# Interface mutations in a minibinder against a bacterial nucleotidyltransferase

The target was a bacterial nucleotidyltransferase.

Target sequence: MFKAEKQILKKIIGKLKKALGNGLIAVVAFGSRVRGDFTGESDFDVLIVVRERNADILNKIINIFQEFELKTNIPFSPIVKSMKTFEKEKAYQTGFFRNIESEGVPNNSCFHIRT

Starting binder sequence: HLKRYAKKMLDMARARLESKEVLDQLEKVVEKYKDADDPDQAMFKIRYNFKRILRQAADDVKDKDPDLAKRLLDFVDKVVEIAADFVDNN

Predicted complex (target, then binder):
Amino acid sequence: MFKAEKQILKKIIGKLKKALGNGLIAVVAFGSRVRGDFTGESDFDVLIVVRERNADILNKIINIFQEFELKTNIPFSPIVKSMKTFEKEKAYQTGFFRNIESEGVPNNSCFHIRT
Amino acid sequence: HLKRYAKKMLDMARARLESKEVLDQLEKVVEKYKDADDPDQAMFKIRYNFKRILRQAADDVKDKDPDLAKRLLDFVDKVVEIAADFVDNN
């Protein structure tokens, strides 16, 4: 993950906090850009965990990410999960959860998922 | 339900758009996500990428063909309406 991309993600997180308030639980960058085994065309995978996953919340997230994506050409790929759904992923030890746990916590997040 | 959502999104795009280049990009998005393990996330990804592709296309032509840019942005609004039906209907 490039330093400039991390700076843009910090700006996105700031806008997400304003728009969602206490509804924003976590933001975690993960995937190949975090692992360092990526190309410049690889997606920038970002997990957003929210208290409630509804149409209004999803629109806010999309609009914020795409404001920056249009300006910067960073290929963001947000993944939005409710806290309830993310806890189910953890309980079932899904491949997605294992990727987040192994990649997402130590190296890249402005927020950390509490265990 | 993912297949029904994907079909509806593509049918709407084919009915509203004439650009083969834009339609090809939208079809690639659906193909990428049509068999995803998490249908709710797949529908979100389709919606996200449809909006991104359409917004970029509108931005690309806004100075040359502002009527086309407006039609592309109007289609972004339809993408939002369709997605809301699939999220808010429980």
């Amino acid at each position: 993950m490039f330093k400039a991309e991390k700076q843009i993600l910090k700006k996105i997180i700031g806008k997400l906090k304003k728009a969602l308030g206490n509804g924003l639980i976590a933001v975690v960058a993960f995937g190949s850009r975090v692992r360092g085994d990526f190309t410049g065309e690889s997606d920038f995978d970002v997990l957003i965990v929210v208290r409630e996953r509804n149409a209004d919340i999803l629109n806010k997230i999309i609009n914020i990410f795409q404001e920056f994506e249009l300006k910067t050409n960073i290929p963001f790929s947000p993944i939005v999960k409710s806290m309830k759904t993310f806890e189910k992923e953890k309980a079932y030890q899904t491949g997605f959860f294992r990727n987040i746990e192994s990649e997402g916590v130590p190296n890249n997040s402005c927020f950390h998922i509490r265990t | 339900h993912l297949k029904r959502y994907a079909k509806k999104m593509l049918d709407m795009a084919r009915a509203r758009l004439e650009s083969k280049e834009v339609l090809d990009q939208l079809e690639k998005v659906v193909e990428k996500y049509k068999d995803a393990d998490d249908p709710d996330q797949a529908m979100f990804k389709i919606r996200y990428n449809f909006k991104r592709i359409l917004r970029q296309a509108a931005d690309d032509v806004k100075d040359k063909d502002p009527d086309l840019a407006k039609r592309l942005l109007d289609f972004v609004d339809k993408v939002v309406e369709i997605a809301a039906d699939f999220v808010d209907n429980n």

All structures and outcomes below reflect a computational view of the interface, and none was measured experimentally.

## F44->Y

In the starting binder, the initial template, F44 of helix 3 lay against target L58, I62, P78 and V80. Its mutation to tyrosine was predicted to destabilize the complex severely. The mutant could not be placed reliably, possibly because this nonpolar patch accommodated a hydroxyl poorly.

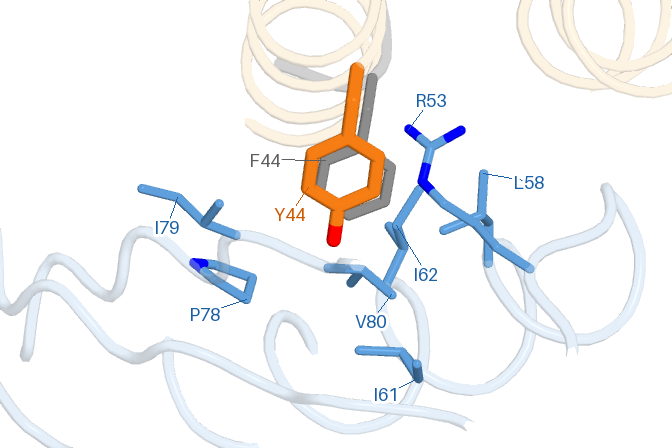
Binder F44->Y near target L58, I62, P78 and V80, with the old side chain gray, the new one orange and target residues blue. Throughout, dashed lines are the polar contacts of just the one model drawn; some don't hold up in repeat predictions, and the text doesn't count them.

## F44->V, R47->K, V80->I and A84->E

This mutant altered binder F44 together with R47, which touched target I62, and helix 4 residues V80 and A84, which met target N59 and grazed A55, respectively. Predicted affinity fell sharply, and no dependable binding mode emerged. Valine may have underfilled the F44 site, although its effect was not isolated.

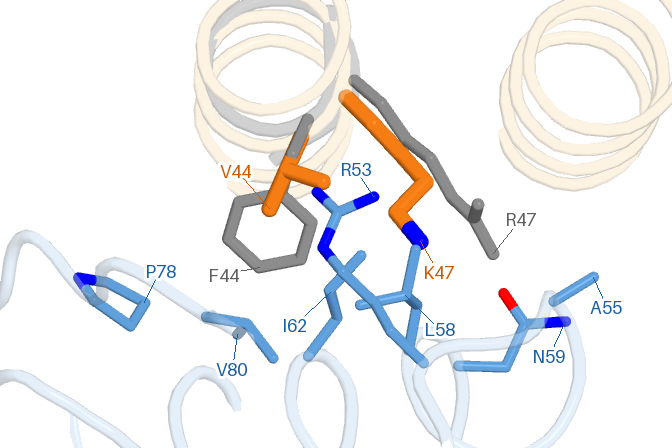
F44->V and R47->K overlaid on the template's pose, near target L58, N59, I62 and P78.

## F44->W, K45->V, A84->M and D88->I

Binder K45, which hydrogen-bonded to target S77 and the P78 backbone, was mutated along with binder F44, A84 and D88, the last lacking any persistent contact. Computed binding went down steeply. The binder's position became uncertain; crowding by tryptophan and loss of the lysine's bonds were both plausible causes.

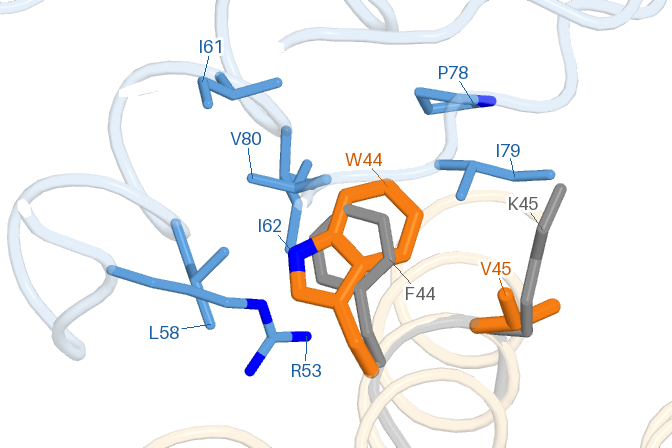
F44->W and K45->V overlaid on the template's pose, near target L58, I62, P78 and I79.

## Q41->Y, K45->H, Y48->S and V80->Q

Binder Q41 touched target I79 and bonded to the backbone on either side of it. Binder Y48 contacted target I62, F65, Q66 and P78, with hydrogen bonds to E69 and, through its own backbone, Q66. Replacing both, along with binder K45 and V80, was predicted to be strongly deleterious. No credible complex was obtained, perhaps because much of the helix 3 face changed at once.

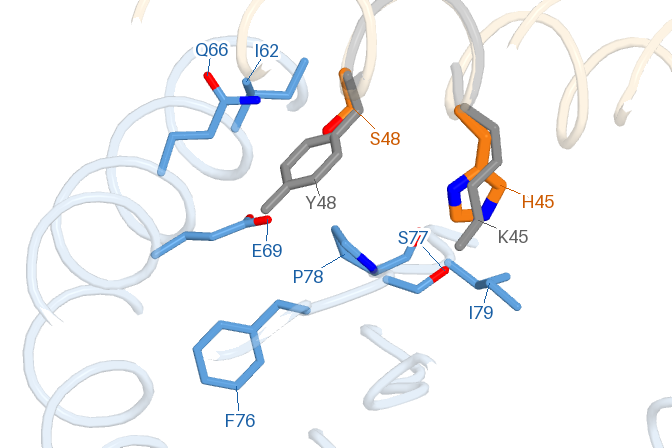
Y48->S and K45->H overlaid on the template's pose, near target Q66, E69, S77 and P78.

## Y48->T

Binder Y48, which spanned a target helix and the strand bearing P78, was next replaced alone. Predicted affinity decreased greatly. The new contacts could not be defined, but threonine was probably too short to bridge those surfaces.

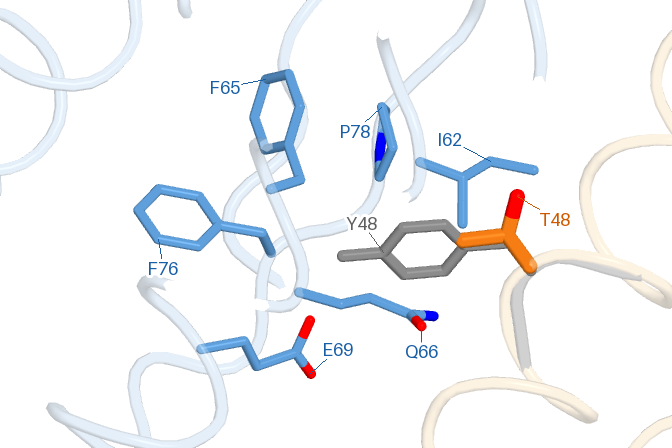
Y48->T overlaid on the template's pose, near target I62, F65, E69 and P78.

## R52->K

On helix 3, binder R52 rested against target E69 and formed a salt bridge with it. Lysine was predicted to be neutral in effect, and the template kept arginine. Both interactions survived, suggesting that either positive side chain could serve.

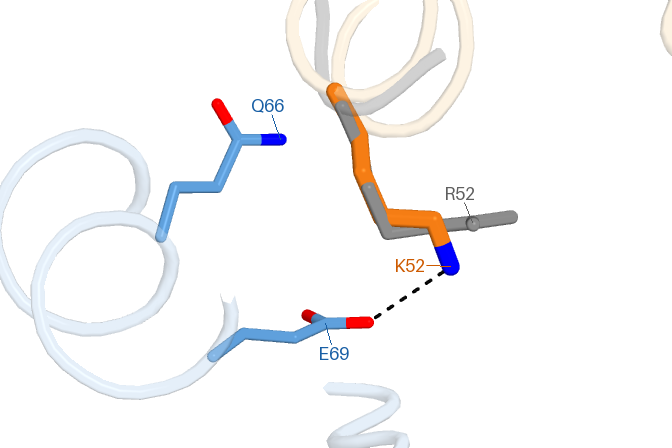
R52->K beside target Q66 and E69.

## R47->Q

Binder R47, which leaned on target I62 from helix 3, was changed to glutamine. Predicted affinity rose substantially, and the mutant became the template. Q47 still touched I62, so the contacts did not explain the gain. A shorter, uncharged side chain may have suited the edge of the hydrophobic patch.

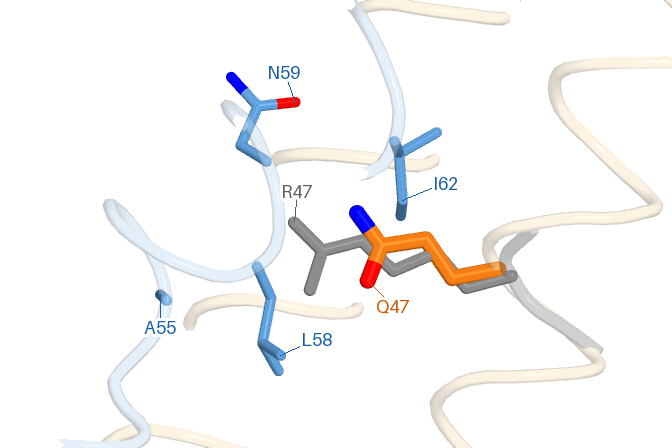
R47->Q beside target L58, N59 and I62.

## D38->Q, D40->Y, Q41->L and Y48->F

Binder loop residue D38 formed a salt bridge with target K81, and binder D40 made a backbone hydrogen bond to target R53. Mutating them with binder Q41 and Y48 sent computed binding far down. The model settled on no reliable arrangement. Losing the charge at 38 and the hydrogen-bonding groups at 41 and 48 may have contributed, but their effects were inseparable.

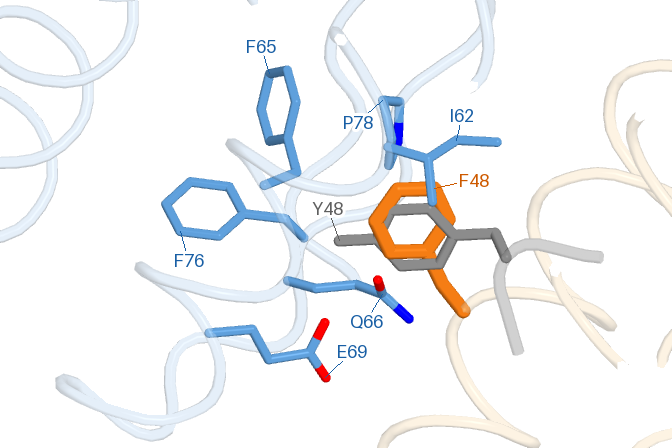
Y48->F beside target F65, Q66, E69 and P78.

## F44->M

Methionine replaced the binder ring seated on target L58, I62, P78 and V80. The mutation was predicted to destabilize the complex markedly. M44 retained L58 and V80 and reached target R53, but lost I62 and P78. Elsewhere, binder D40 gained salt bridges to target R53 and K81, and binder K45 to target D43, while each lost a backbone-mediated hydrogen bond and binder Q56 left target L70. The new ion pairs apparently could not compensate for the aromatic packing.

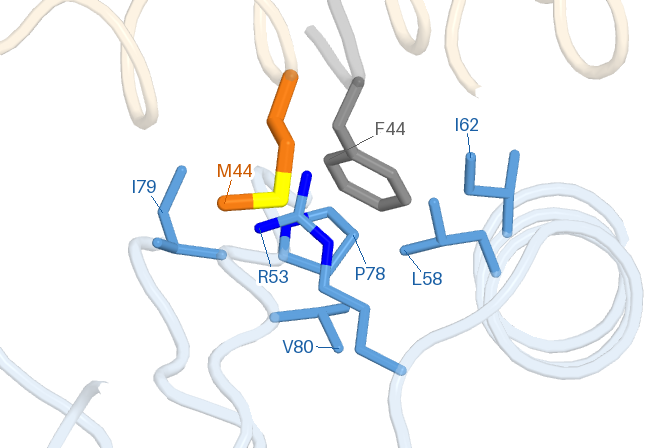
F44->M among target R53, L58, I62, P78 and V80.

## V87->E

On helix 4, binder V87 contacted target N54, A55 and L58. With glutamate there, predicted affinity was essentially unchanged, and valine was retained. E87 preserved those contacts and added a salt bridge to target R53, whose benefit may have been offset by the cost of desolvating the charge.

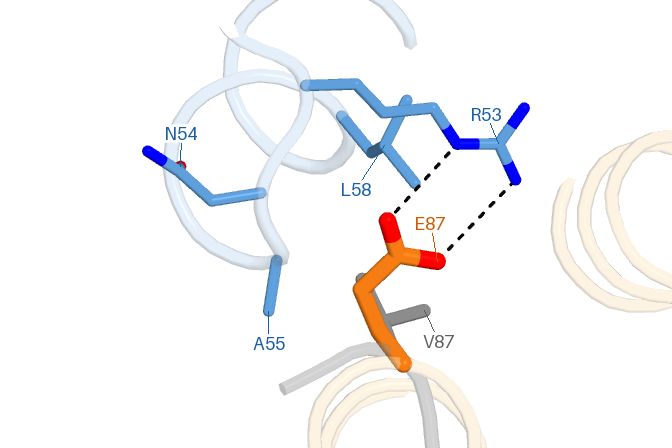
V87->E beside target R53, N54, A55 and L58.

## K32->N, D38->E, Y48->Q and R55->N

Binder R55 hydrogen-bonded to target N63 and Q66, whereas K32 in binder helix 2 had no lasting partner. Changing both, together with binder D38 and Y48, was predicted to be highly deleterious. The mutant had no well-defined placement. Removal of the tyrosine was a likely contributor, given Y48->T, but the other mutations could also have mattered.

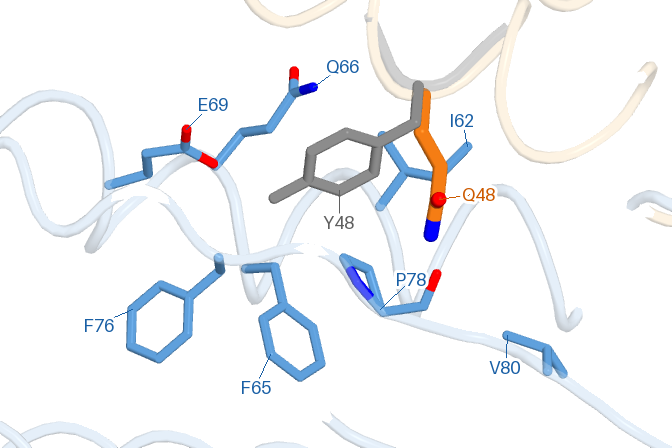
Y48->Q overlaid on the template's pose, near target I62, F65, Q66 and E69.

## Y48->L

Leucine was substituted for binder Y48, which still engaged target I62, F65, Q66, E69 and P78. A large decrease in predicted affinity followed. L48 reached only P78; binder R52 gained a bond to the target F76 backbone, and binder Q56 lost target L70. Hydrophobicity alone thus seemed insufficient without tyrosine's reach and hydroxyl.

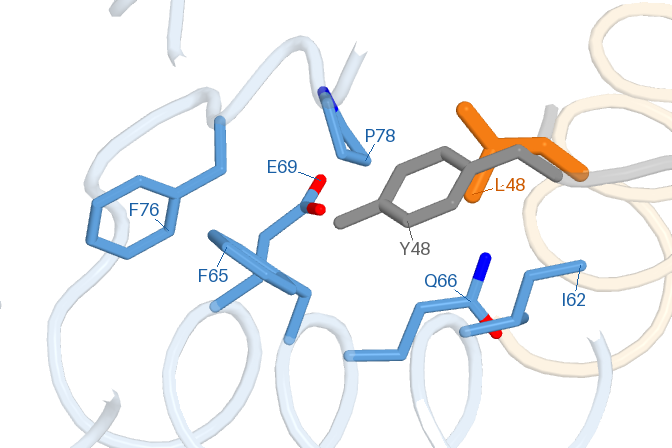
Y48->L among target I62, F65, Q66, E69 and P78.

## D40->N, K45->R, R52->F and A84->L

Binder D40, K45 and R52 made polar contacts with target R53, the S77–P78 segment and E69, respectively, while binder A84 brushed target A55. Computed binding went down when all four were replaced. N40 kept its backbone bond, L84 pressed against A55, and F52 lay along target Q66, E69 and L70, with a backbone bond to Q66. However, the E69 salt bridge disappeared and R45 bonded only to P78, losses that may have outweighed the added packing.

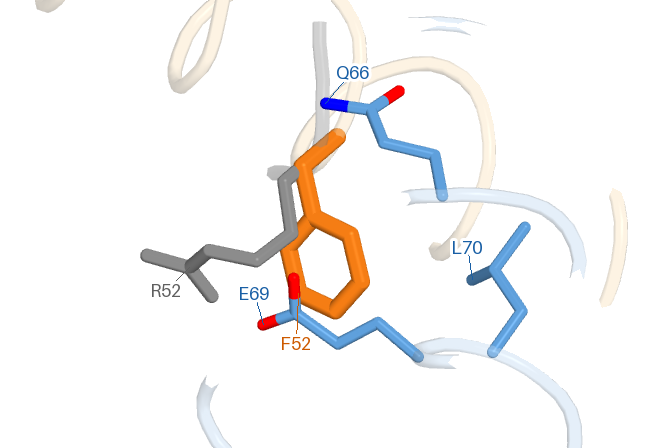
R52->F beside target Q66, E69 and L70.

## Y48->R, Q56->R, V80->G and D88->N

Besides binder Y48, this mutant changed Q56 and V80, which touched target L70 and N59, and D88, which in this template bonded to the target A55 backbone. Predicted affinity fell drastically, leaving the binding mode unresolved. Loss of the tyrosine ring may have been responsible, and glycine could also have weakened helix 4.

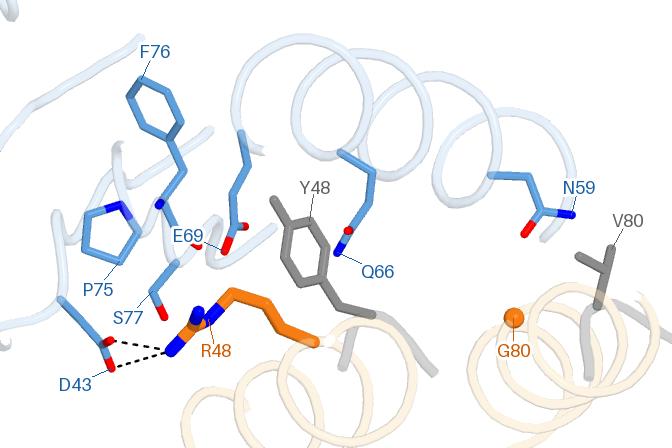
Y48->R and V80->G with target N59, Q66, E69 and F76.

## K51->L

Binder K51 in helix 3 hydrogen-bonded to target N59 and N63 and touched I62. Leucine was predicted to stabilize the complex and was carried into the template. L51 kept only the I62 contact. The lysine's bonds may therefore have been worth less than having a nonpolar, helix-favoring residue beside that isoleucine.

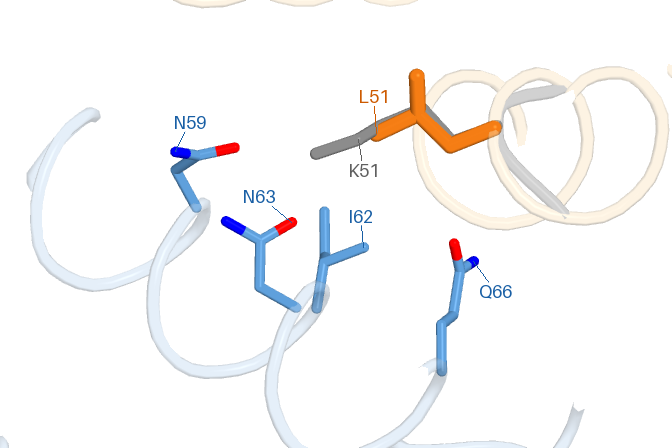
K51->L beside target N59, I62 and N63.

## Q41->V, D59->K, L72->Y and V80->N

In this template, binder Q41 touched only target I79, binder V80 scarcely reached target N59, and binder D59 and L72 had no consistent partners. Predicted affinity increased with the four mutations, and the mutant became the template. V41 stayed on I79, and K59 in helix 3 bonded to the target L70 backbone, while Y72 made no regular contact and N80 remained marginal. Binder K45 gained packing on I79, and binder Q47 and R52 gained hydrogen bonds to target N59 and the F76 backbone, respectively. These additions may have improved the fit of helix 3, but no single mutation could be credited.

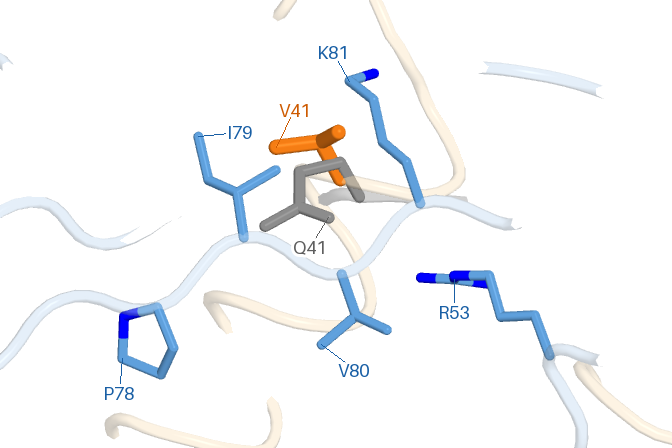
Q41->V beside target P78, I79, V80 and K81.

## The resulting design and the target's preferences

The best design combined Q41->V, R47->Q, K51->L, D59->K, L72->Y and V80->N, and its predicted affinity was far above that of the starting binder.

Final binder sequence: HLKRYAKKMLDMARARLESKEVLDQLEKVVEKYKDADDPDVAMFKIQYNFLRILRQAAKDVKDKDPDLAKRYLDFVDKVNEIAADFVDNN

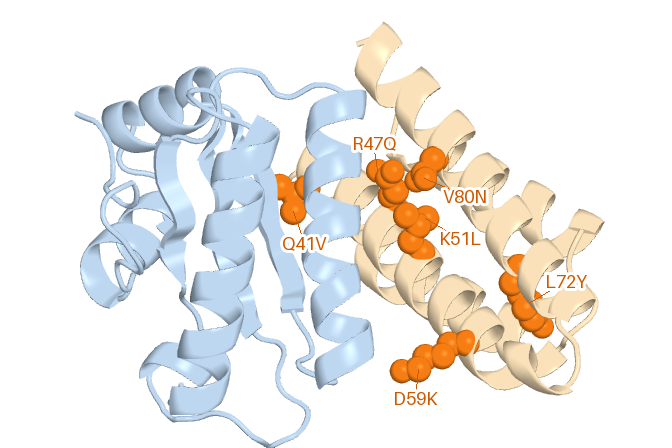
The final complex, with the target pale blue, the binder pale orange and side chains differing from the start as orange spheres.

The predictions favored an interface carried by two aromatic residues on binder helix 3: phenylalanine at 44, against target L58, I62, P78 and V80, and tyrosine at 48, spanning target I62, F65, Q66 and P78 while bonding to E69. Near target I62, they preferred uncharged glutamine at binder position 47 and leucine at 51 to the original long, positive side chains.

Around this core, the favored binder kept D38 paired with target K81, K45 bonded to the target strand, and R55 bonded to target N63 and Q66, although none was mutated alone. Arginine or lysine at binder position 52 suited target E69, and position 87 accepted valine or glutamate. Binder V41, K59, Y72 and N80 were supported only as a group.

Above all, the predictions argued against replacing binder F44 or Y48, since every mutant that did so lost greatly in computed binding. They also cautioned against counting on extra salt bridges, which neither rescued F44->M nor made V87->E an improvement.